# Binder substitutions at a surface of DinB

The target was the damage-inducible protein DinB from *Heyndrickxia ginsengihumi*.

Target sequence: MNELAKQLVRYHIWANQQLISHLKTLPSELFHTKVESVFPTLAETFGHIISVDYVWLSRINKEKPSKIQKWTFQTVAEVEKALSELKMKYKLMFQKEDDITRMVSYKNTKGELFTQTLFELIQHIVNHGTYHRGNLAAMIRQLGYQGTSTDYITFLRIQNS

Starting minibinder: SRHFTEEEREALKDLFKEFQDRAEAAGLDEDKAVEEAVKVQEELSEEEKERLREKQREMARSGGRRIEEISDEDIALLMLLYFDDLRNQ

Folding the sequences together gives this model.
């Protein structure tokens, strides 16, 4: 169970890094070019993935709520810095957790209390990221460029080689 | 926040990329490196922790320009102290 949860998080990190590496090869102005999608730019779409990761990690790690200064990124390099911090937060989470079935309580934006297992929250984080990475892939193609694979099976094949 | 301002925390975010780059260059297993750093941190006195926190503040004041002067062992411990500061809010 814990090893499967760690694998899911490793996938999530890898998939975000694949997209960052790919975006670095594209014209930098594309990051803020408007596209008709759920969010209007690559920057805002990636910013949403990042912001949700931070919110869930703060709930899981019982961090004091603080104003995160930036959920709208100016550059791909700023996203890369955020991903580096998130990667370390995920590693520390697993260092301190032996039981992914423990209950995590949190309040939504309306103040309503919810409780899920840590494993369910990890599944949500990874599924949420995968959903919006699909939006990023579609947006990149609409901008006239090829995408990069973020398929889970691609990640698994790389780990086994 | 008890040990670092918001400005200091923002300036210190370069620590995470630097740690990852050094581990990659040395061919180190990042998970094992973090595990060992956690063990060392648990044995540090409060005096030793405060010396490391002052190194973080100096690096923040320099905008990260002196990050390469920090040893591989200290950079991991600095990251952990930063994250502990977030949790003690």
């Amino acid at each position: 169970m814990n090893e499967l949860a760690k694998q899911l998080v490793r996938y999530h990190i890898w998939a975000n890094q694949q997209l960052i590496s790919h975006l670095k090869t594209l014209p930098s102005e594309l990051f803020h070019t408007k596209v008709e999608s759920v969010f209007p730019t690559l920057a805002e779409t990636f910013g949403h993935i990042i912001s949700v990761d931070y919110v869930w990690l703060s709930r899981i790690n019982k961090e004091k709520p603080s104003k995160i200064q930036k959920w709208t990124f100016q550059t791909v390099a700023e996203v890369e810095k955020a991903l580096s911090e998130l990667k370390m937060k995920y590693k520390l989470m697993f260092q301190k957790e032996d039981d992914i079935t423990r209950m995590v309580s949190y309040k939504n934006t309306k103040g309503e209390l919810f409780t899920q297992t840590l494993f369910e929250l990890i599944q949500h984080i990874v599924n949420h990221g995968t959903y919006h990475r699909g939006n990023l892939a579609a947006m990149i193609r609409q901008l006239g460029y090829q995408g990069t694979s973020t398929d889970y099976i691609t990640f698994l094949r790389i780990q086994n080689s | 926040s008890r040990h670092f301002t918001e400005e200091e925390r923002e300036a210190l975010k370069d620590l995470f990329k630097e740690f990852q780059d050094r581990a990659e260059a040395a061919g180190l297993d990042e998970d094992k490196a973090v595990e060992e750093a956690v063990k060392v941190q648990e044995e540090l006195s409060e005096e030793e922790k405060e010396r490391l926190r002052e190194k973080q503040r100096e690096m923040a004041r320099s905008g990260g320009r002196r990050i390469e002067e920090i040893s591989d062992e200290d950079i991991a411990l600095l990251m952990l102290l930063y994250f502990d500061d977030l949790r003690n809010q």

Nothing was measured in a laboratory: all structures were predicted, and each effect was judged from the computed interface.

## The nonpolar contacts

The first candidate carried Lys13→Leu, Val34→Leu and Ala76→Met. Lys13 had rested against target Glu85, Val34 had grazed target Met88, Lys91, Leu92 and Gln95, and Ala76 had no consistent partner. The starting design was outperformed in the prediction, and this candidate became the parent.

Leu34 packed against all four residues that valine had grazed, suggesting that its extra length filled a gap. Leu13 lay against target Lys81 and Glu85, while Met76 made no steady contact. Binder Arg9 gained a salt bridge to target Glu85, although binder Phe16 lost its contacts. No single substitution could be credited.

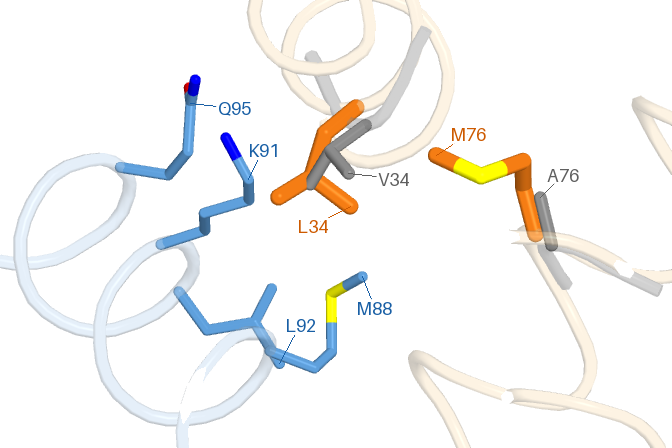
Val34→Leu and Ala76→Met, with old side chains gray, new ones orange, and target Met88, Lys91, Leu92 and Gln95 blue. Only one of the repeated predictions is pictured each time, with dashes for its possible hydrogen bonds; some don't hold up in repeat predictions, and the text doesn't count them.

## The target loop and the charged rim

Lys17→Asn, Leu86→Gly and Arg87→Thr came next. Lys17 had touched target Glu80 and Ser84. Leu86 had contacted target Glu63 and shared a backbone hydrogen bond with target Lys64, in a loop that Arg87 only brushed. Predicted binding fell sharply. No reliable pose emerged; glycine may have loosened the helix facing that loop.

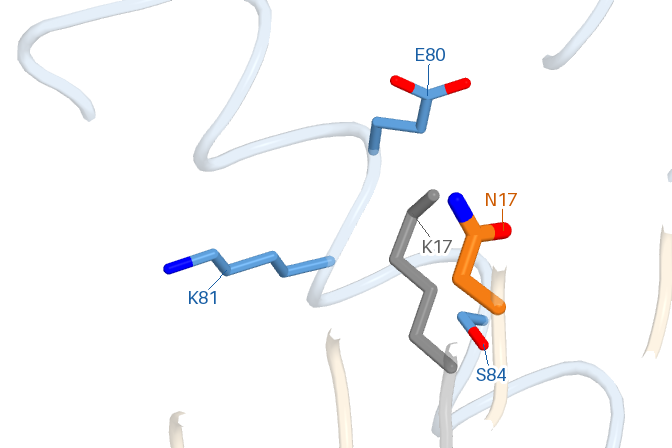
Lys17→Asn with target Glu80, Lys81 and Ser84.

Asp31→Glu and Asp85→Phe replaced residues that had formed, respectively, a salt bridge to target Lys91 and a backbone hydrogen bond to target Lys64. The modelled candidate greatly underperformed the parent and could not be placed with confidence. Glutamate preserved the charge, so its longer reach or the bulky phenylalanine may have been responsible.

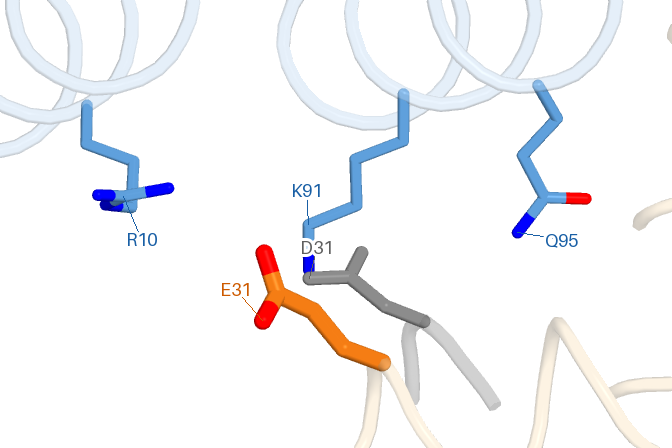
Asp31→Glu with target Arg10, Lys91 and Gln95.

Glu10→Ala and Leu86→Met altered a faint contact with target Lys70 and Lys81, and the leucine beside target Glu63 and Lys64. The pair was expected to weaken binding greatly. Ala10 had no steady partner, Met86 kept only the backbone bond, and binder Asn88 lost a hydrogen bond to target Glu63. Flexible methionine perhaps supported the loop less well than leucine.

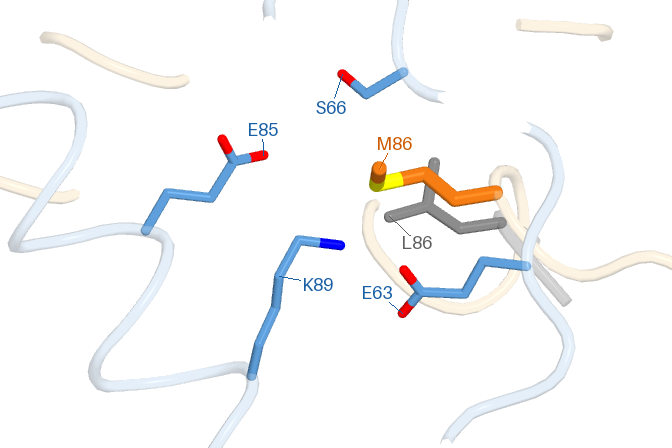
Leu86→Met with target Glu63, Ser66, Glu85 and Lys89.

Another candidate combined Glu10→Asn, Tyr82→Leu and Asn88→Asp. Glu10 had been marginal, whereas Tyr82 had hydrogen-bonded to target Glu85, and Asn88 to the backbone of target Lys62 and Glu63. The parent remained the better predicted binder. The pose shifted, Asn10 only skimmed target Lys81, and Leu82 and Asp88 lost contact, plausibly because neither side chain could donate a hydrogen bond.

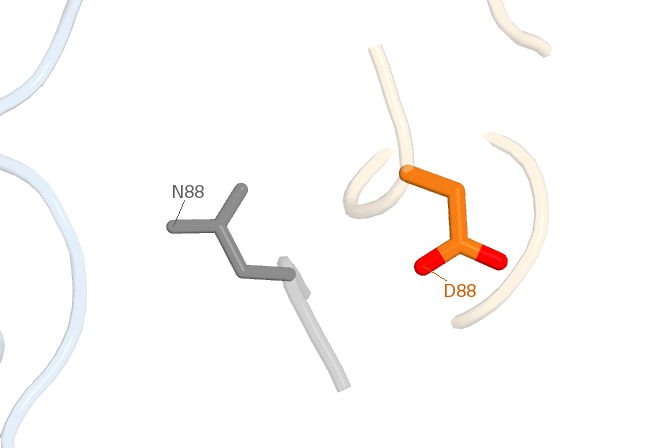
Asn88→Asp, with the parent overlaid on the new pose and no target residue close enough to draw.

Lys17→Asn, Asp31→Leu and Asn88→Pro changed the partners of target Glu80 and Ser84, of target Lys91, and of the target loop, respectively. Computed binding dropped steeply, leaving no dependable pose. Leucine could not form a salt bridge, and proline lacked a backbone amide hydrogen; either could have mattered.

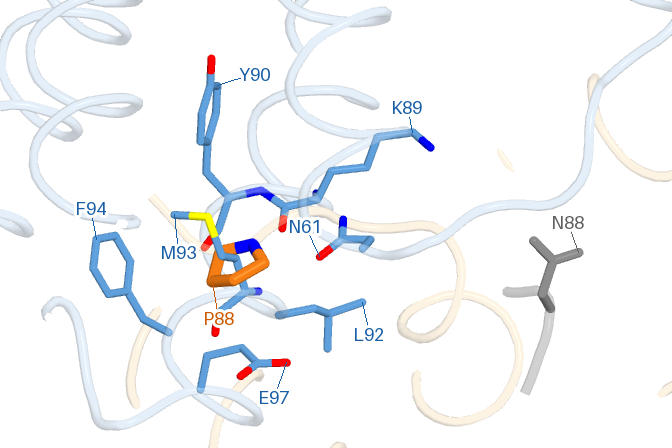
Asn88→Pro overlaid on the parent's pose, with target Asn61, Lys89, Tyr90, Leu92, Met93, Phe94 and Glu97.

## Around target Gln95 and Met88

Glu35→Gln and Val40→Leu both lay in the binder's second helix. Glu35 had scarcely reached target Gln95, and Val40 had no steady contact. This candidate was predicted to outperform the parent and replaced it, carrying both substitutions forward with the earlier three.

Gln35 packed against target Gln95 and made a backbone hydrogen bond to it, while Leu40 stayed off the interface. Binder Phe16 and Met76 now reached target Met88, although Leu34 left it and Asn88 lost hydrogen bonds to the target loop. The neutral amide may have settled more readily against the target, or Leu40 may have adjusted the binder's own packing.

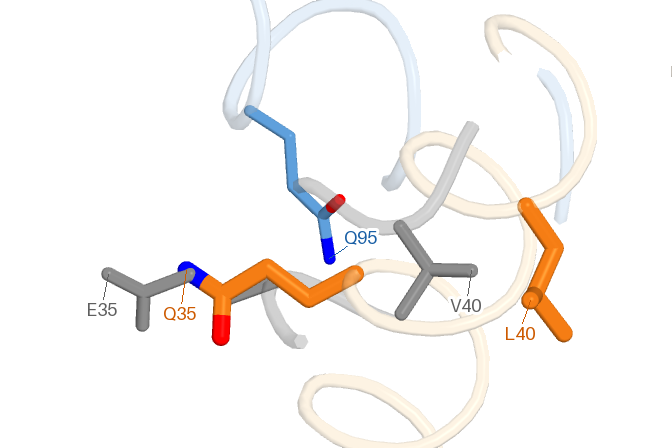
Glu35→Gln and Val40→Leu with target Gln95.

Leu13→Thr, Phe16→Met and Phe83→Asn followed. Leu13 had touched target Lys81 and Glu85, Phe16 target Ser84 and Met88, and Phe83 target Glu85, Met88, Lys89 and Leu92. The set was expected to weaken binding severely. Its placement was uncertain, but removing two aromatic rings probably stripped much of the nonpolar cover from target Met88.

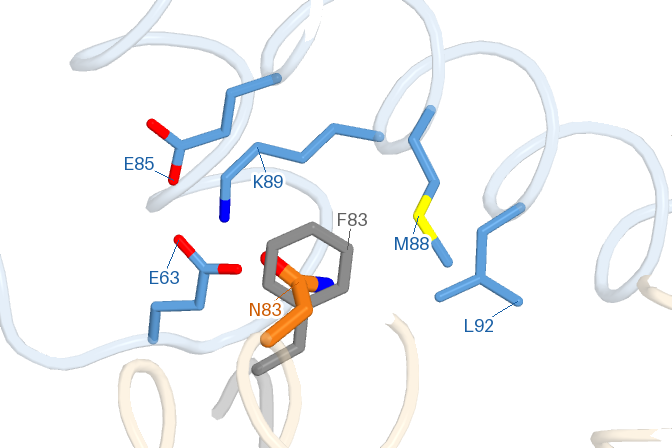
Phe83→Asn overlaid on the parent's pose, with target Glu63, Glu85, Met88, Lys89 and Leu92.

Arg9→Pro, Val38→Ile and Leu86→Ile involved, in turn, the salt bridge to target Glu85, a light touch on target Leu92 and Gln95, and the loop contact. The parent was again predicted to bind better. In a shifted pose, Ile38 packed against both its neighbours and Ile86 retained leucine's contacts, but Pro9 had no partner. Losing that bridge, and another between binder Lys17 and target Glu80, may have outweighed the added packing.

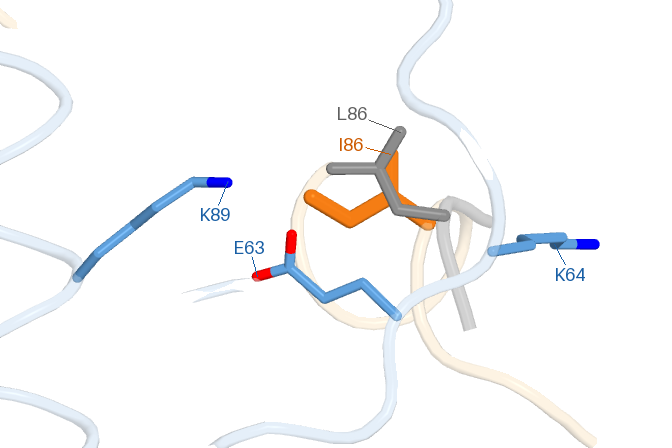
Leu86→Ile with target Glu63, Lys64 and Lys89.

Lys17→Val and Gln20→Met accompanied the reversion Leu34→Val. Lys17 had paired with target Glu80, Gln20 had hydrogen-bonded to target Ser84, and Leu34 had lain against target Lys91, Leu92 and Gln95. Predicted binding went far down. Val17 touched target Lys81 instead, Met20 reached target Met88, and Val34 contacted only target Met88 and Lys91. Nonpolar contacts apparently did not compensate for the lost polar bonds and shorter reach.

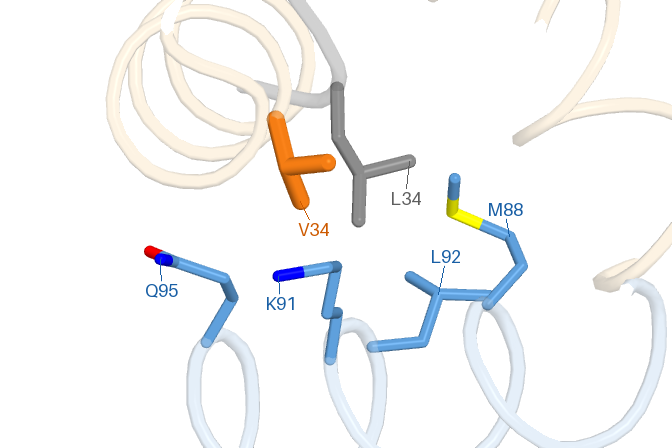
Leu34→Val with target Met88, Lys91, Leu92 and Gln95.

## The binder's C-terminal end

Glu24→Gln and Gln89→Phe changed a residue without a steady partner and the terminal residue, which had leaned on target Lys64. The candidate fell far short of the parent in the prediction. Neither new residue held a contact, and binder Phe16 and Met76 left target Met88. Why these peripheral substitutions disturbed the centre was unclear.

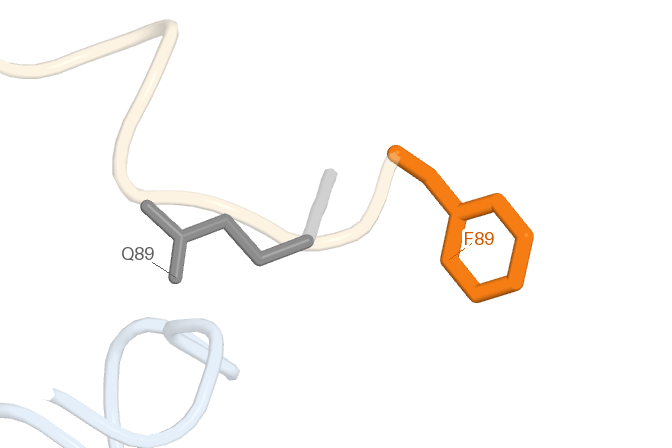
Gln89→Phe, with the parent overlaid on the new pose and no target residue close enough to draw.

Gln20→Met and Glu24→Gln recurred alongside Arg87→Tyr. Gln20 had bonded to target Ser84, and Arg87 had touched target Glu63 while lying near the like charge of target Lys96. Much weaker binding was expected, and no pose was convincing. Any relief of repulsion was perhaps outweighed by the loss of the glutamine's hydrogen bond.

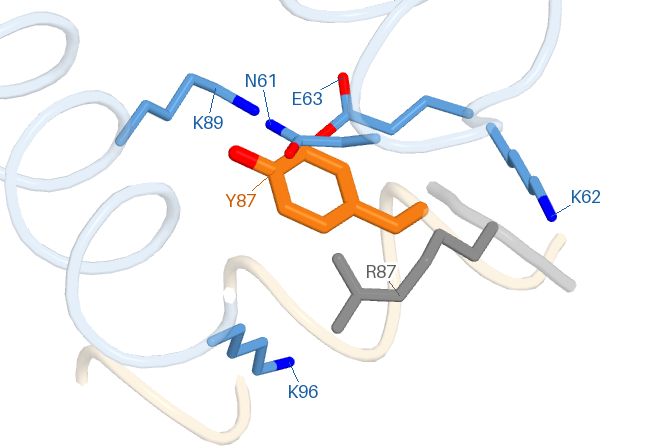
Arg87→Tyr overlaid on the parent's pose, with target Asn61, Lys62, Glu63, Lys89 and Lys96.

Val38→Ile, Phe83→Tyr and Leu86→Met altered the light contact near target Gln95, the ring against target Met88 and Leu92, and the loop contact. The parent was by far the better predicted binder. The candidate had no trustworthy pose. Burying tyrosine's hydroxyl may have been costly, although Met86 had also appeared in an earlier large loss.

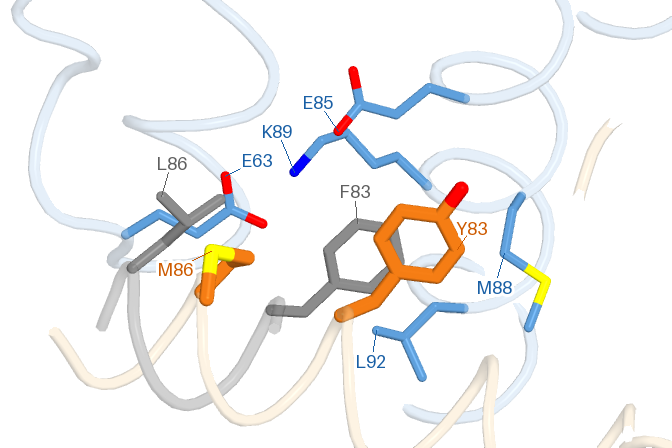
Phe83→Tyr and Leu86→Met with target Glu63, Glu85, Met88, Lys89 and Leu92.

## Along the target helix

Asp14→Glu, at a salt bridge to target Lys81, joined the reversions Leu34→Val and Gln35→Glu, at two residues touching target Gln95. Modelled binding declined steeply. Glu14 kept the bridge, but Val34 touched only target Met88, and binder Glu35 and Asp31 lacked the parent's backbone bonds to target Gln95. This suggested a looser hold by the second helix.

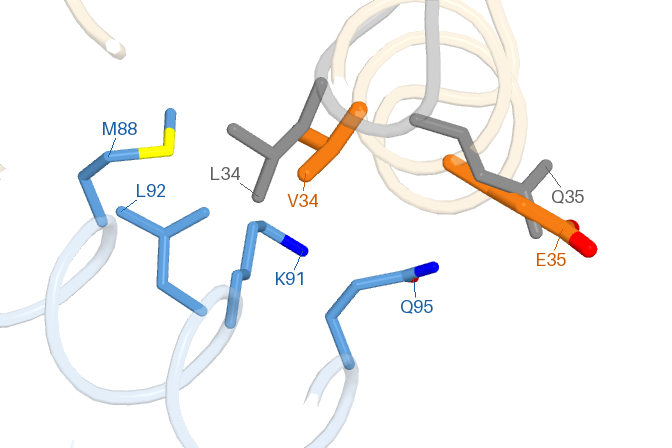
Leu34→Val and Gln35→Glu with target Met88, Lys91, Leu92 and Gln95.

Glu10→Gln, Asp14→Tyr and Leu80→Arg replaced two acids paired with target Lys81 and a leucine resting on target Met88 and Leu92. The candidate was predicted to underperform the parent by a wide margin, with no well-defined pose. Removing two salt bridges while introducing charge at a nonpolar patch was a likely cause.

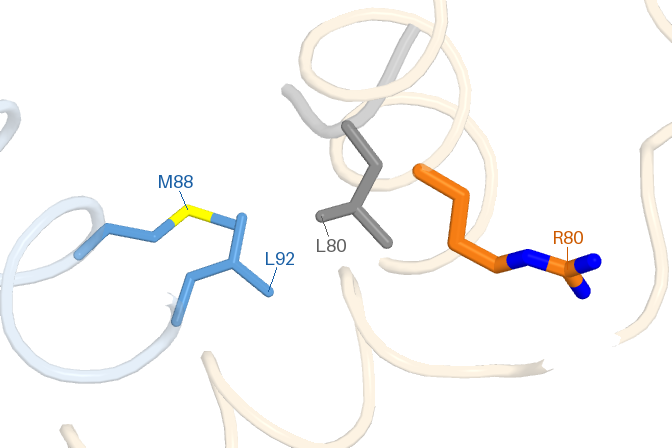
Leu80→Arg overlaid on the parent's pose, with target Met88 and Leu92.

Lys17→Tyr and Leu34→Ser replaced the partner of target Glu80 and the leucine against target Lys91, Leu92 and Gln95. The pair was expected to weaken binding greatly, and the pose was unresolved. Tyrosine lacked the complementary charge, and serine was probably too small and polar to stand in for leucine.

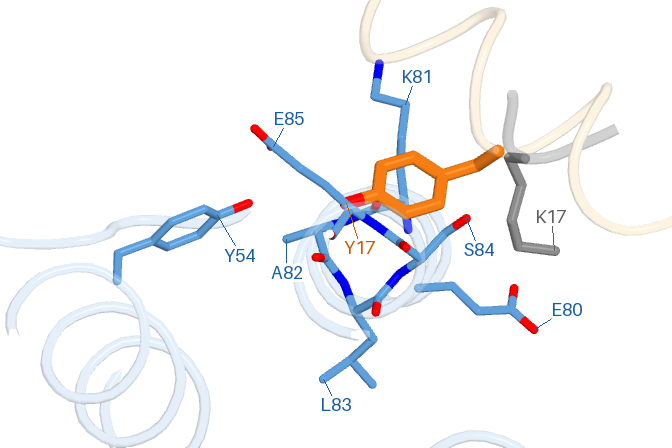
Lys17→Tyr overlaid on the parent's pose, with target Tyr54 and Glu80 through Glu85.

## The whole interface

The best design carried Lys13→Leu, Val34→Leu, Glu35→Gln, Val40→Leu and Ala76→Met. Its interface was confidently modelled, and it was predicted to bind far better than the starting design.

Final sequence: SRHFTEEEREALLDLFKEFQDRAEAAGLDEDKALQEAVKLQEELSEEEKERLREKQREMARSGGRRIEEISDEDIMLLMLLYFDDLRNQ

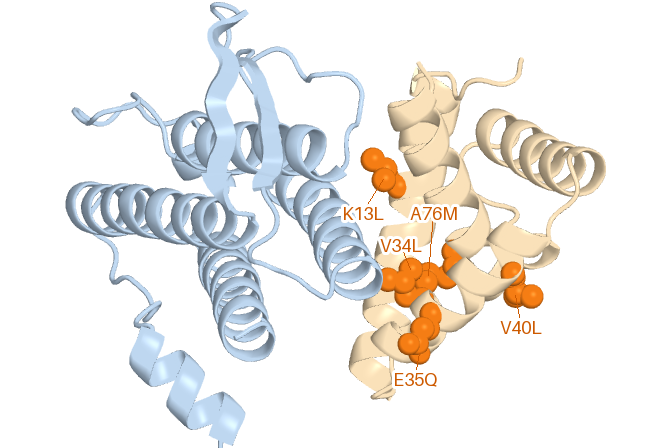
The final complex, with the target pale blue, the binder pale orange and the substituted side chains as orange spheres.

The predictions favored a nonpolar centre over target Met88 and Leu92, supplied by binder Phe16, Leu34, Met76, Met79, Leu80 and Phe83, with Leu13 alongside. Complementary charges surrounded it: Arg9 for target Glu85, Glu10 and Asp14 for target Lys81, Lys17 for target Glu80, Glu30 for target Lys87, and Asp31 for target Lys91. Neutral Gln20 and Gln35 met target Ser84 and Gln95, and Leu86 held the target loop.

The predictions disfavored candidates that put polar or charged groups in the centre, shortened binder Leu34, removed salt bridges, or altered the loop-facing C-terminal end. Because substitutions always came in groups, these preferences were firmer for the overall pattern than for any one position.